Recognizing a PilZ domain with a nanobody

A protein surface that mixes nonpolar side chains, exposed backbone and charged loops makes competing demands on a partner. The binder must displace water from the oily parts without leaving polar groups buried and unpaired. Here that surface belongs to a PilZ domain-containing protein from an uncultured Oscillibacter species, and the binder is a nanobody. All structures and effects on binding described here come from computational prediction, not laboratory testing.

Target sequence: MQMKERRKHSRITVNERAWIYHFEESASPSNLEDCLIVDISESGACIQCATCHQEGQPIAFTCQEIMENGLRPVVGVVMWSRRHAEGCWRHGIQFLGLSTQMLRRIQDQVIRAAGKGPGPDGK

Starting nanobody: EVQLVESGGGLVQPGGSLRLSCAASGRTSSITFMGWFRQAPGQEREFVALIRFSSGRADYSDSAKGRFTISRDNAKNTVYLQMNSLKPEDTGVYFCAALVRDPFWTIYWGQGTQVTVSS

Backbone model:
């Protein structure tokens, strides 16, 4: 049985472009896959992409905020995967290493977007 | 319920080597992977390496590739991190993590072992 996404405490809808970092054992084919961070919290995120990533798989992703600040990719585990639409899968990710600095930066980005003006460039 | 105990940390000169161990005990039959993360003072915890129990496939951070090797002792649910060519920037507390399905996905962490590379 595939568990539906339950109410997630402290989840913030962000809809931010991101890239899944694919781990590689050998010569490096493309190791980035386009995705969308649908929402994020202190402990996890919902990631949407064209590929279905199986439950229990480790996964890493990055986004512009992470890359621009020299931060390392967020590493987590796929806790569930669910078809959202034609060619579109959503994944619940639980973080393995909590990056409080990264989380704060993403949360700040969401606050700026929700401010709806030229407003809060908190840098 | 799984307990993880790291060992093998210590003080080493640049260019030296250390081998870390992480022993898993308790309800270990459902461990799907184990891995290593590290944290230096004032920095965020970062991924170092992981190894999948089903396939034995390992994955490494860019900073670990070519210098570190993760391996597993199948008989003991013990994972090792062989660290060669150590640099001062490898200094930090190294934490072991395990992913377990029982029946929900649960991540367990060890208490950490200190690695210090003195320059």
């Amino acid at each position: 049985m595939q568990m539906k996404e339950r109410r997630k405490h402290s989840r913030i809808t962000v809809n931010e472009r991101a890239w899944i970092y694919h781990f590689e054992e050998s010569a490096s084919p493309s190791n980035l896959e386009d995705c969308l961070i649908v929402d994020i919290s202190e402990s996890g995120a919902c990631i949407q992409c064209a590929t279905c990533h199986q439950e229990g798989q480790p996964i890493a992703f990055t986004c512009q905020e992470i890359m621009e600040n020299g931060l390392r990719p967020v590493v987590g585990v796929v806790m569930w995967s669910r078809r959202h639409a034609e060619g579109c899968w959503r994944h619940g990710i639980q973080f393995l290493g909590l990056s409080t600095q990264m989380l704060r930066r993403i949360q700040d980005q969401v606050i700026r977007a929700a401010g709806k003006g030229p407003g809060p460039d908190g840098k | 319920e799984v307990q993880l105990v790291e060992s093998g940390g210590g003080l080493v000169q640049p260019g030296g080597s250390l081998r870390l161990s992480c022993a898993a005990s308790g309800r270990t039959s459902s461990i799907t992977f184990m891995g290593w993360f590290r944290q230096a003072p004032g920095q965020e915890r970062e991924f170092v390496a992981l190894i999948r129990f089903s396939s034995g496939r390992a994955d490494y951070s860019d900073s670990a590739k070519g210098r570190f090797t993760i391996s597993r002792d199948n008989a003991k649910n013990t994972v090792y991190l062989q660290m060669n060519s150590l640099k001062p920037e490898d200094t930090g507390v190294y934490f072991c993590a395990a992913l377990v399905r029982d029946p929900f996905w649960t991540i367990y962490w060890g208490q950490g072992t200190q690695v210090t590379v003195s320059s």

Numbering is sequential along each chain, not by an antibody scheme. Residues are the nanobody's unless marked as the target's. At the outset, its three binding loops, CDR1 to CDR3, share the interface with framework residues such as F37 and F47, covering a patch around target F23, P58, V75, V77 and L96. Each step makes substitutions in the template, the best design so far, and is judged against it.

The first step changes R to G at position 52 and A to F at position 58, both in CDR2. This variant may well bind far less tightly than the template. R52 had rested against target P58, while A58 only grazed target E25. The variant has no reliable docked position, so its contacts cannot be read. Glycine removes a packing side chain and phenylalanine adds bulk, and either could be responsible.

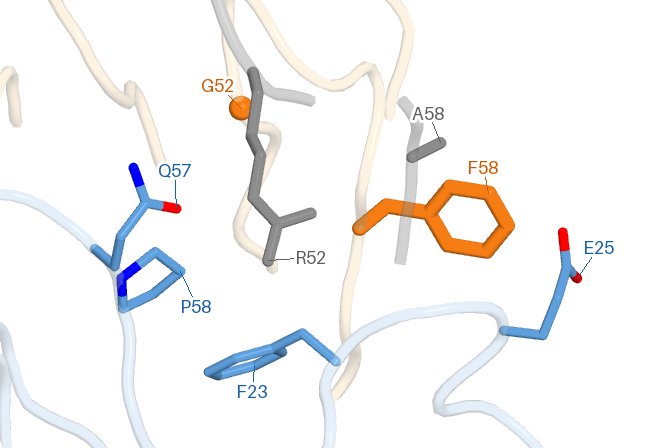
R to G at position 52 and A to F at position 58 near target F23, E25 and P58, with old side chains gray, new ones orange and target residues blue. Only one of the repeated predictions is pictured each time, with dashes for its possible hydrogen bonds; the text goes by what most predictions agree on, which may be fewer bonds.

Swapping L to I at position 50 in CDR2 and L to Y at position 99 in CDR3 is predicted to leave a much weaker binder. L50 had lain against target P58, and L99 against target G56 and V77. No dependable complex emerges. Isoleucine branches closer to the backbone and tyrosine is considerably larger, so a poor fit at either site is plausible.

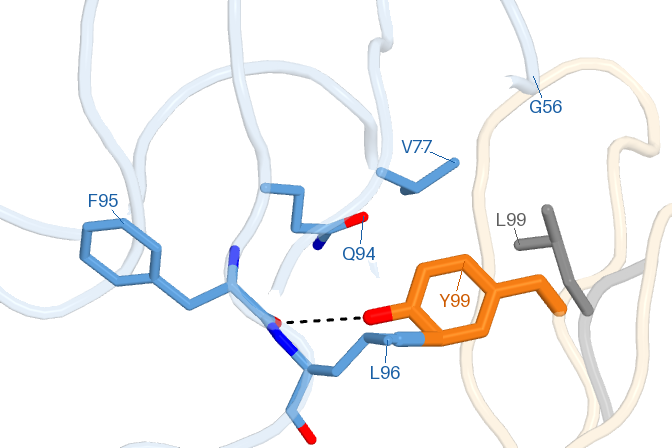
L to Y at position 99 near target G56, V77 and L96.

For T to L at position 32 in CDR1 with R to H at position 57 in CDR2, the short version is likely much worse binding. T32 had only brushed target G56, and R57 target F23 and E25. The model cannot place the variant with confidence, and such faint original contacts do not explain why.

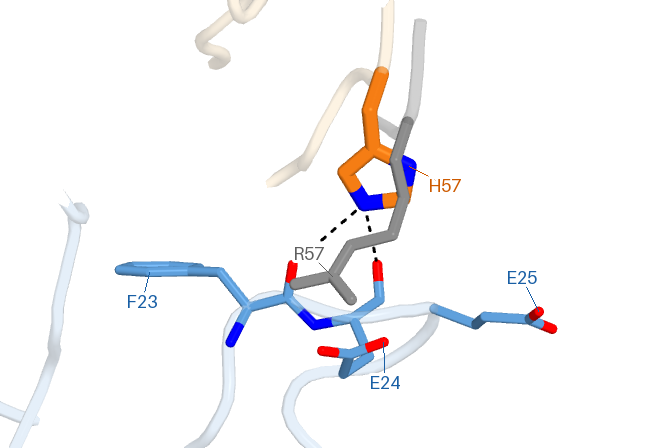
R to H at position 57 near target F23, E24 and E25.

With R to K at position 101 and W to P at position 105, both in CDR3, the nanobody is expected to associate more readily than the template. K101 settles against target E55, which the arginine hardly reached. P105 meets target E55, G56 and M79, just as the much larger tryptophan did, and may also stiffen the loop. Elsewhere, I107 gains contact with target V77 and an unfavorable approach of R38 to target R72 disappears, though E44 loses its hydrogen bond to target S99. The credit cannot be divided, and both substitutions enter the template.

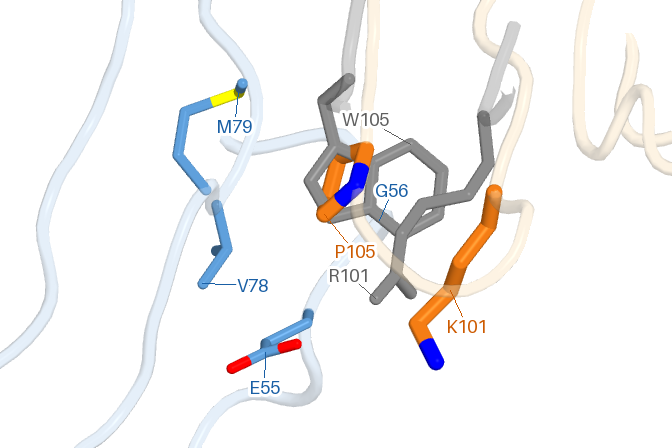
W to P at position 105 and R to K at position 101 near target E55, G56 and M79.

Changing R to T at position 52 and R to N at position 57 gives a variant that may well bind far less tightly. In the current template, R57 forms a salt bridge with target E24, which the short, neutral asparagine scarcely touches. R52 had skimmed target F23 and P58, and threonine skims only the latter. The nanobody shifts, and E46 loses its salt bridge to target R72. Removing positive charge beside an acidic loop may contribute.

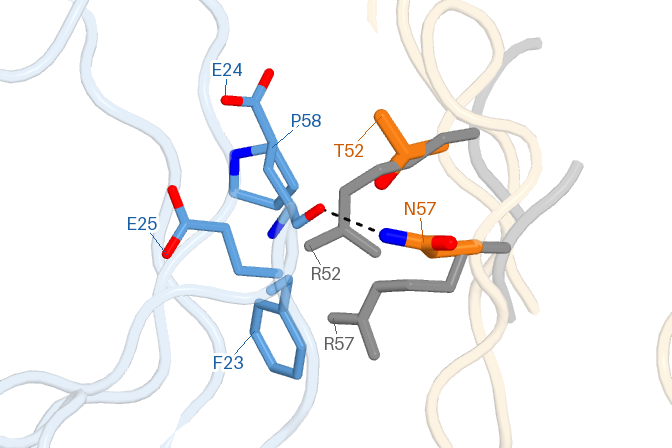
R to N at position 57 and R to T at position 52 near target F23, E24, E25 and P58.

Swapping F to M at position 33 in CDR1 and D to N at position 59 in CDR2 is predicted to weaken binding greatly. F33 had covered target P58, V77 and L96, and D59 had leaned on target F23. No convincing arrangement replaces these contacts. A flexible methionine may cover the patch less well than a flat ring, but the lost charge at position 59 could also matter.

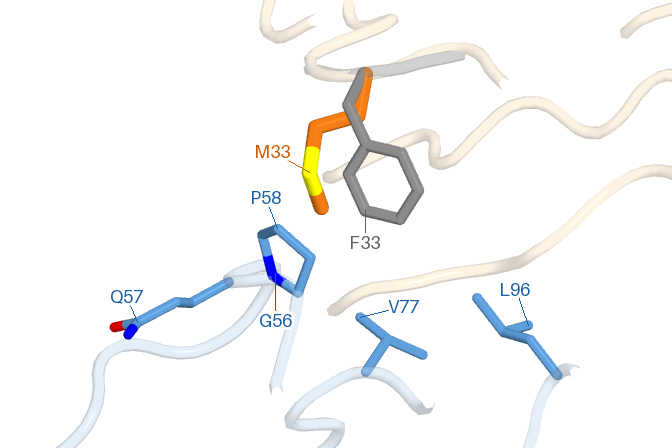
F to M at position 33, overlaid on the template's pose, near target P58, V77 and L96.

For F to W at position 33 with R to F at position 52, the forecast is better binding. W33 keeps the contacts with target P58, V77 and L96 and adds a hydrogen bond to the backbone of target G56, presumably through the ring NH that phenylalanine lacks. F52 presses on target F23, E25 and P58, where arginine made only glancing contact. Framework E44 also hydrogen-bonds to target S99 again, and K101 to the backbone of target E55. Both rings appear to suit their largely nonpolar surroundings, and the pair joins the template.

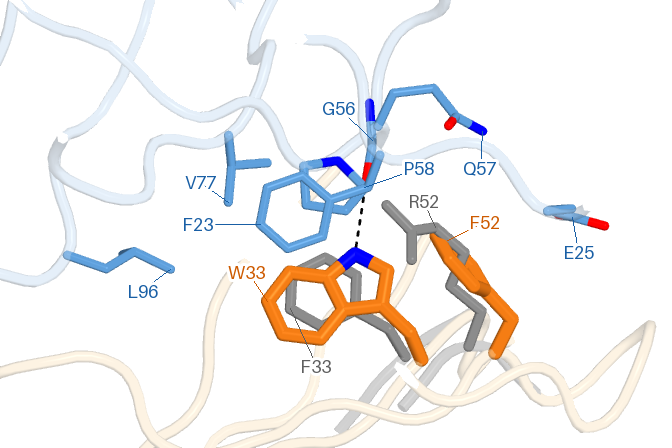
F to W at position 33 and R to F at position 52 near target F23, G56, P58 and V77.

With L to K at position 50, the nanobody is expected to associate far less readily. L50 now sits against both target F23 and P58, whereas the lysine variant finds no credible binding position. This substitution stands alone, and the likely cost is placing a charge against two nonpolar rings that cannot compensate for its lost water.

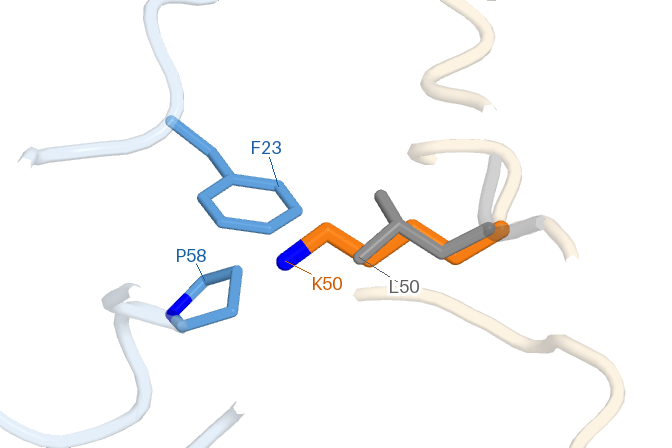
L to K at position 50, overlaid on the template's pose, near target F23 and P58.

The variant with L to A at position 50 and S to F at position 55, also in CDR2, may well bind much less tightly. Its placement is unresolved. Alanine is probably too short to fill the space leucine occupies against target F23 and P58, though a bulky ring in place of S55, which just brushed target E25, may share the blame.

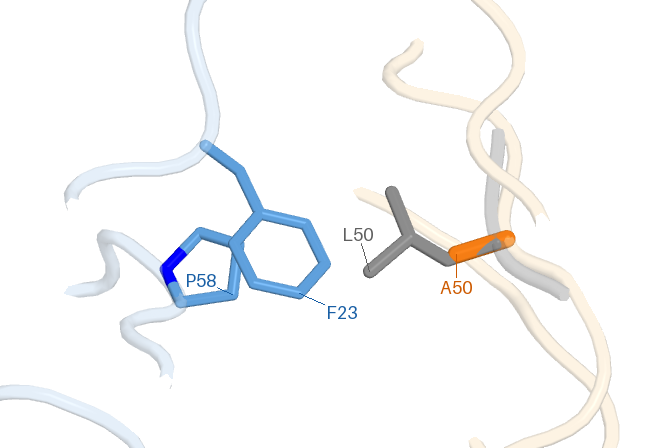
L to A at position 50, overlaid on the template's pose, near target F23 and P58.

Swapping L to V at position 99 is predicted to give a stronger binder. Valine touches target G56 and V77, as leucine did. P105 regains contact with target G56, while K101 gives up its hydrogen bond to the backbone of target E55. The contacts offer little explanation, but a shorter side chain may let CDR3 seat more comfortably. V99 is carried into the template.

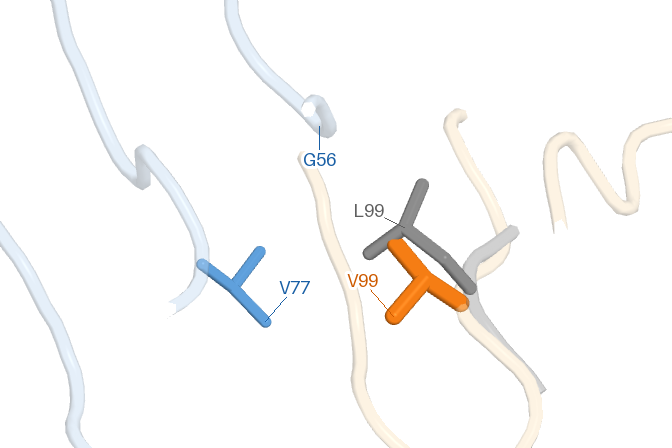
L to V at position 99 near target G56 and V77.

For L to Q at position 50, the likely result is much worse binding. The leucine's contacts with target F23 and P58 give way to an uncertain complex. Glutamine is neutral and similar in size, so together with the lysine result this suggests that polarity itself is costly here.

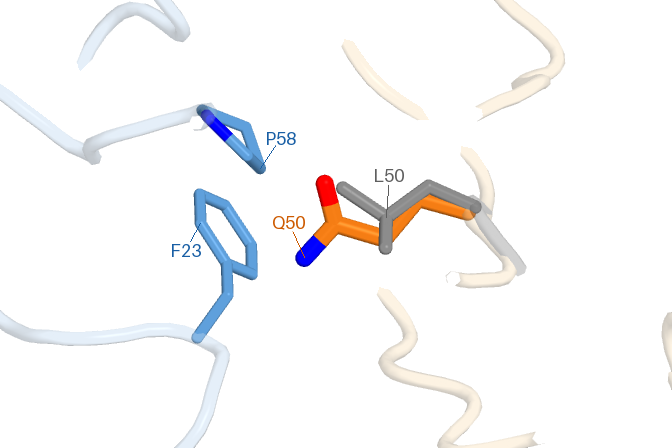
L to Q at position 50, overlaid on the template's pose, near target F23 and P58.

With T to H at position 32 and R to K at position 57, the nanobody is expected to associate about as readily as the template. H32 lies against target G56 and hydrogen-bonds to its backbone, which threonine hardly touched, and K101 recovers its bond to target E55. K57, however, makes no lasting contact, whereas R57 rested on target E24 and bonded to its backbone. Gain and loss may cancel, and the template is unchanged.

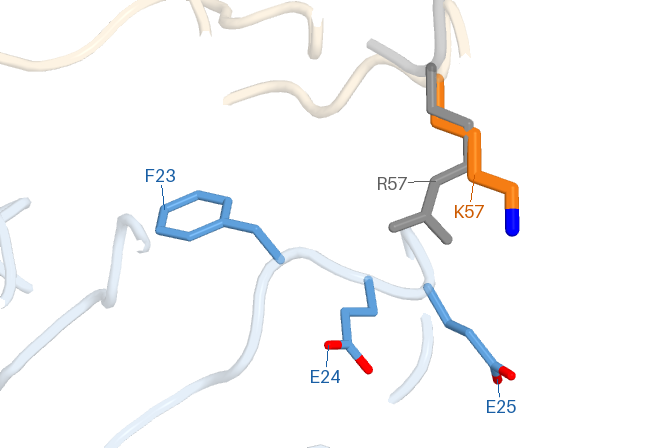
R to K at position 57 near target F23, E24 and E25.

Changing K to S at position 101 and P to E at position 105 may well loosen binding greatly. K101 had met target E55, and P105 target E55, G56 and M79. The variant cannot be docked reliably. Removing a positive charge and adding a negative one beside the target's glutamate plausibly causes repulsion, and the loop also loses proline's rigidity.

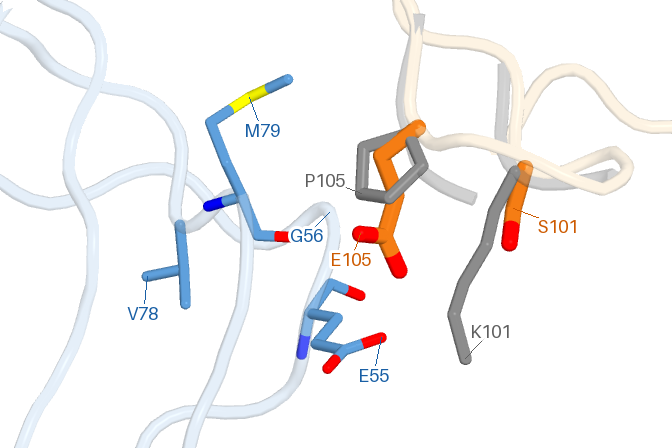
P to E at position 105 and K to S at position 101, overlaid on the template's pose, near target E55, G56 and M79.

Swapping L to M at position 50 and V to I at position 99 is predicted to leave a weaker binder. Methionine preserves the contacts with target F23 and P58, consistent with a need for nonpolar bulk. Isoleucine retains target V77 but loses target G56. Either change in shape could account for the decline, and neither is kept.

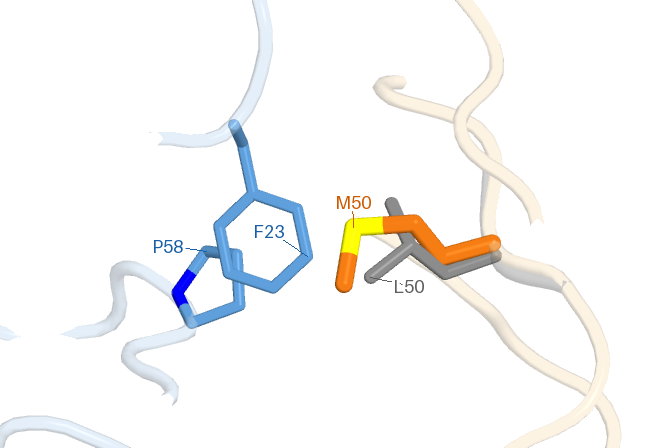
L to M at position 50 near target F23 and P58.

For W to F at position 33 with K to Y at position 101, the outlook is much worse binding. No trustworthy complex is obtained. Phenylalanine cannot make the tryptophan's hydrogen bond to target G56, and tyrosine removes the positive charge next to target E55, but their separate costs are unknown.

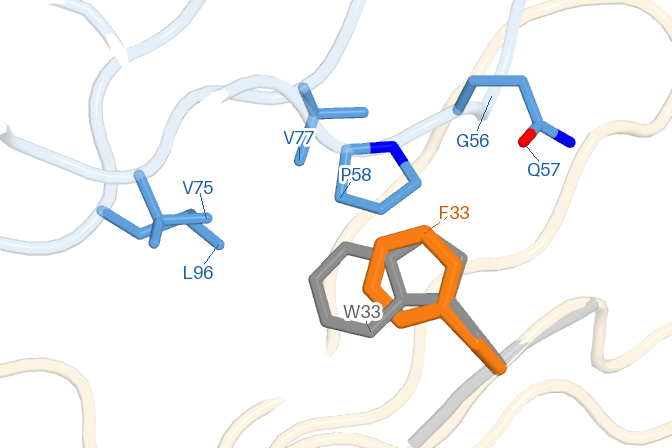
W to F at position 33, overlaid on the template's pose, near target G56, P58, V77 and L96.

With W to F at position 33 and V to L at position 99, the nanobody is expected to associate far less readily. F33 still meets target P58 and V77 but loses target L96 and the bond to target G56. L99 touches the same residues as valine. Framework R45 loses its backbone hydrogen bond with target G97, and E44 its contact with target M102, although K101 again bonds to target E55. The earlier comparison of leucine with valine showed a smaller difference, which suggests that the tryptophan matters too.

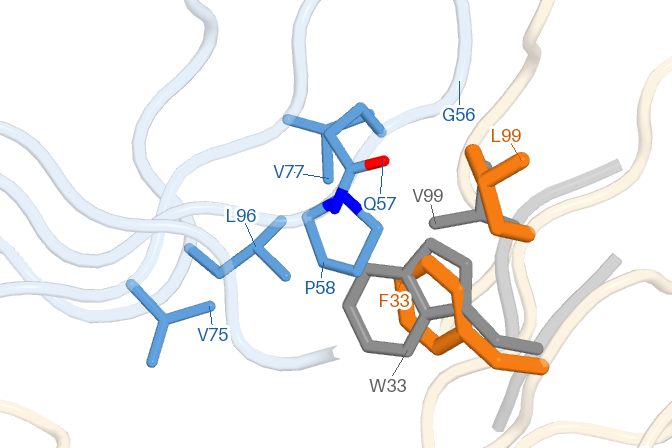
W to F at position 33 and V to L at position 99 near target G56, P58, V77 and L96.

The variant with L to K at position 50 and P to D at position 105 may well bind far less tightly, and it has no settled position on the target. Lysine in place of the leucine against target F23 and P58 was already very damaging alone. Aspartate might be repelled by target E55, which the proline touched, but this step cannot establish that.

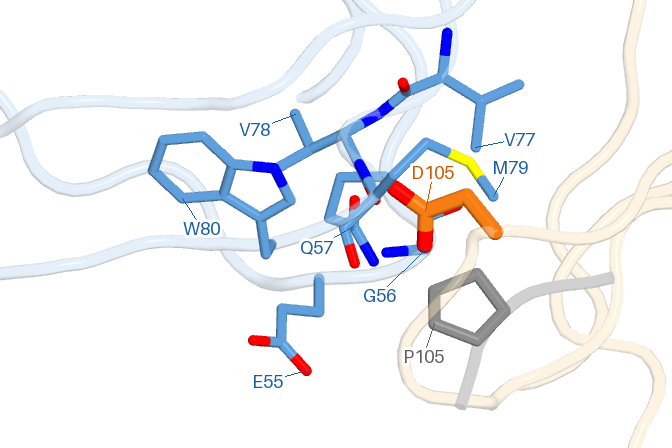
P to D at position 105, overlaid on the template's pose, near target E55, G56 and M79.

The best design is therefore the template that acquired V99. It also carries W33, F52, K101 and P105, has a confidently modelled interface, and is predicted to bind far better than the starting nanobody.

Final nanobody: EVQLVESGGGLVQPGGSLRLSCAASGRTSSITWMGWFRQAPGQEREFVALIFFSSGRADYSDSAKGRFTISRDNAKNTVYLQMNSLKPEDTGVYFCAAVVKDPFPTIYWGQGTQVTVSS

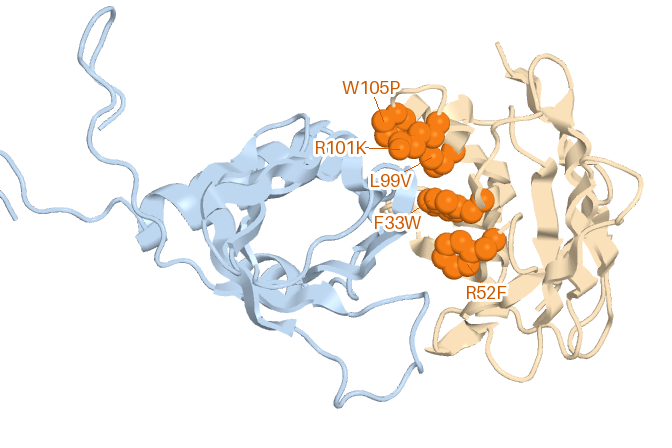
The final complex, with the target pale blue, the nanobody pale orange and side chains that differ from the start shown as orange spheres.

The predictions favor a close nonpolar fit over target F23, P58, V77 and L96, with polar partners around it. Position 33 does best with tryptophan, which both covers the patch and bonds to the backbone of target G56. Position 50 prefers leucine, position 99 a compact valine, and position 52 a phenylalanine, though that was introduced only together with W33. At the acidic edges, the favored design sets R57 against target E24, and K101 and P105 against target E55. Framework F37, F47 and W109, with I107 of CDR3, extend the nonpolar cover, while E44 and R45 hydrogen-bond to target S99 and G97. The predictions argue most directly against lysine or glutamine at position 50 and against replacing V99 with leucine. Less certainly, because the substitutions came in pairs, they discourage smaller side chains at positions 33 and 52, other bulky ones at position 99, and acidic ones at position 105.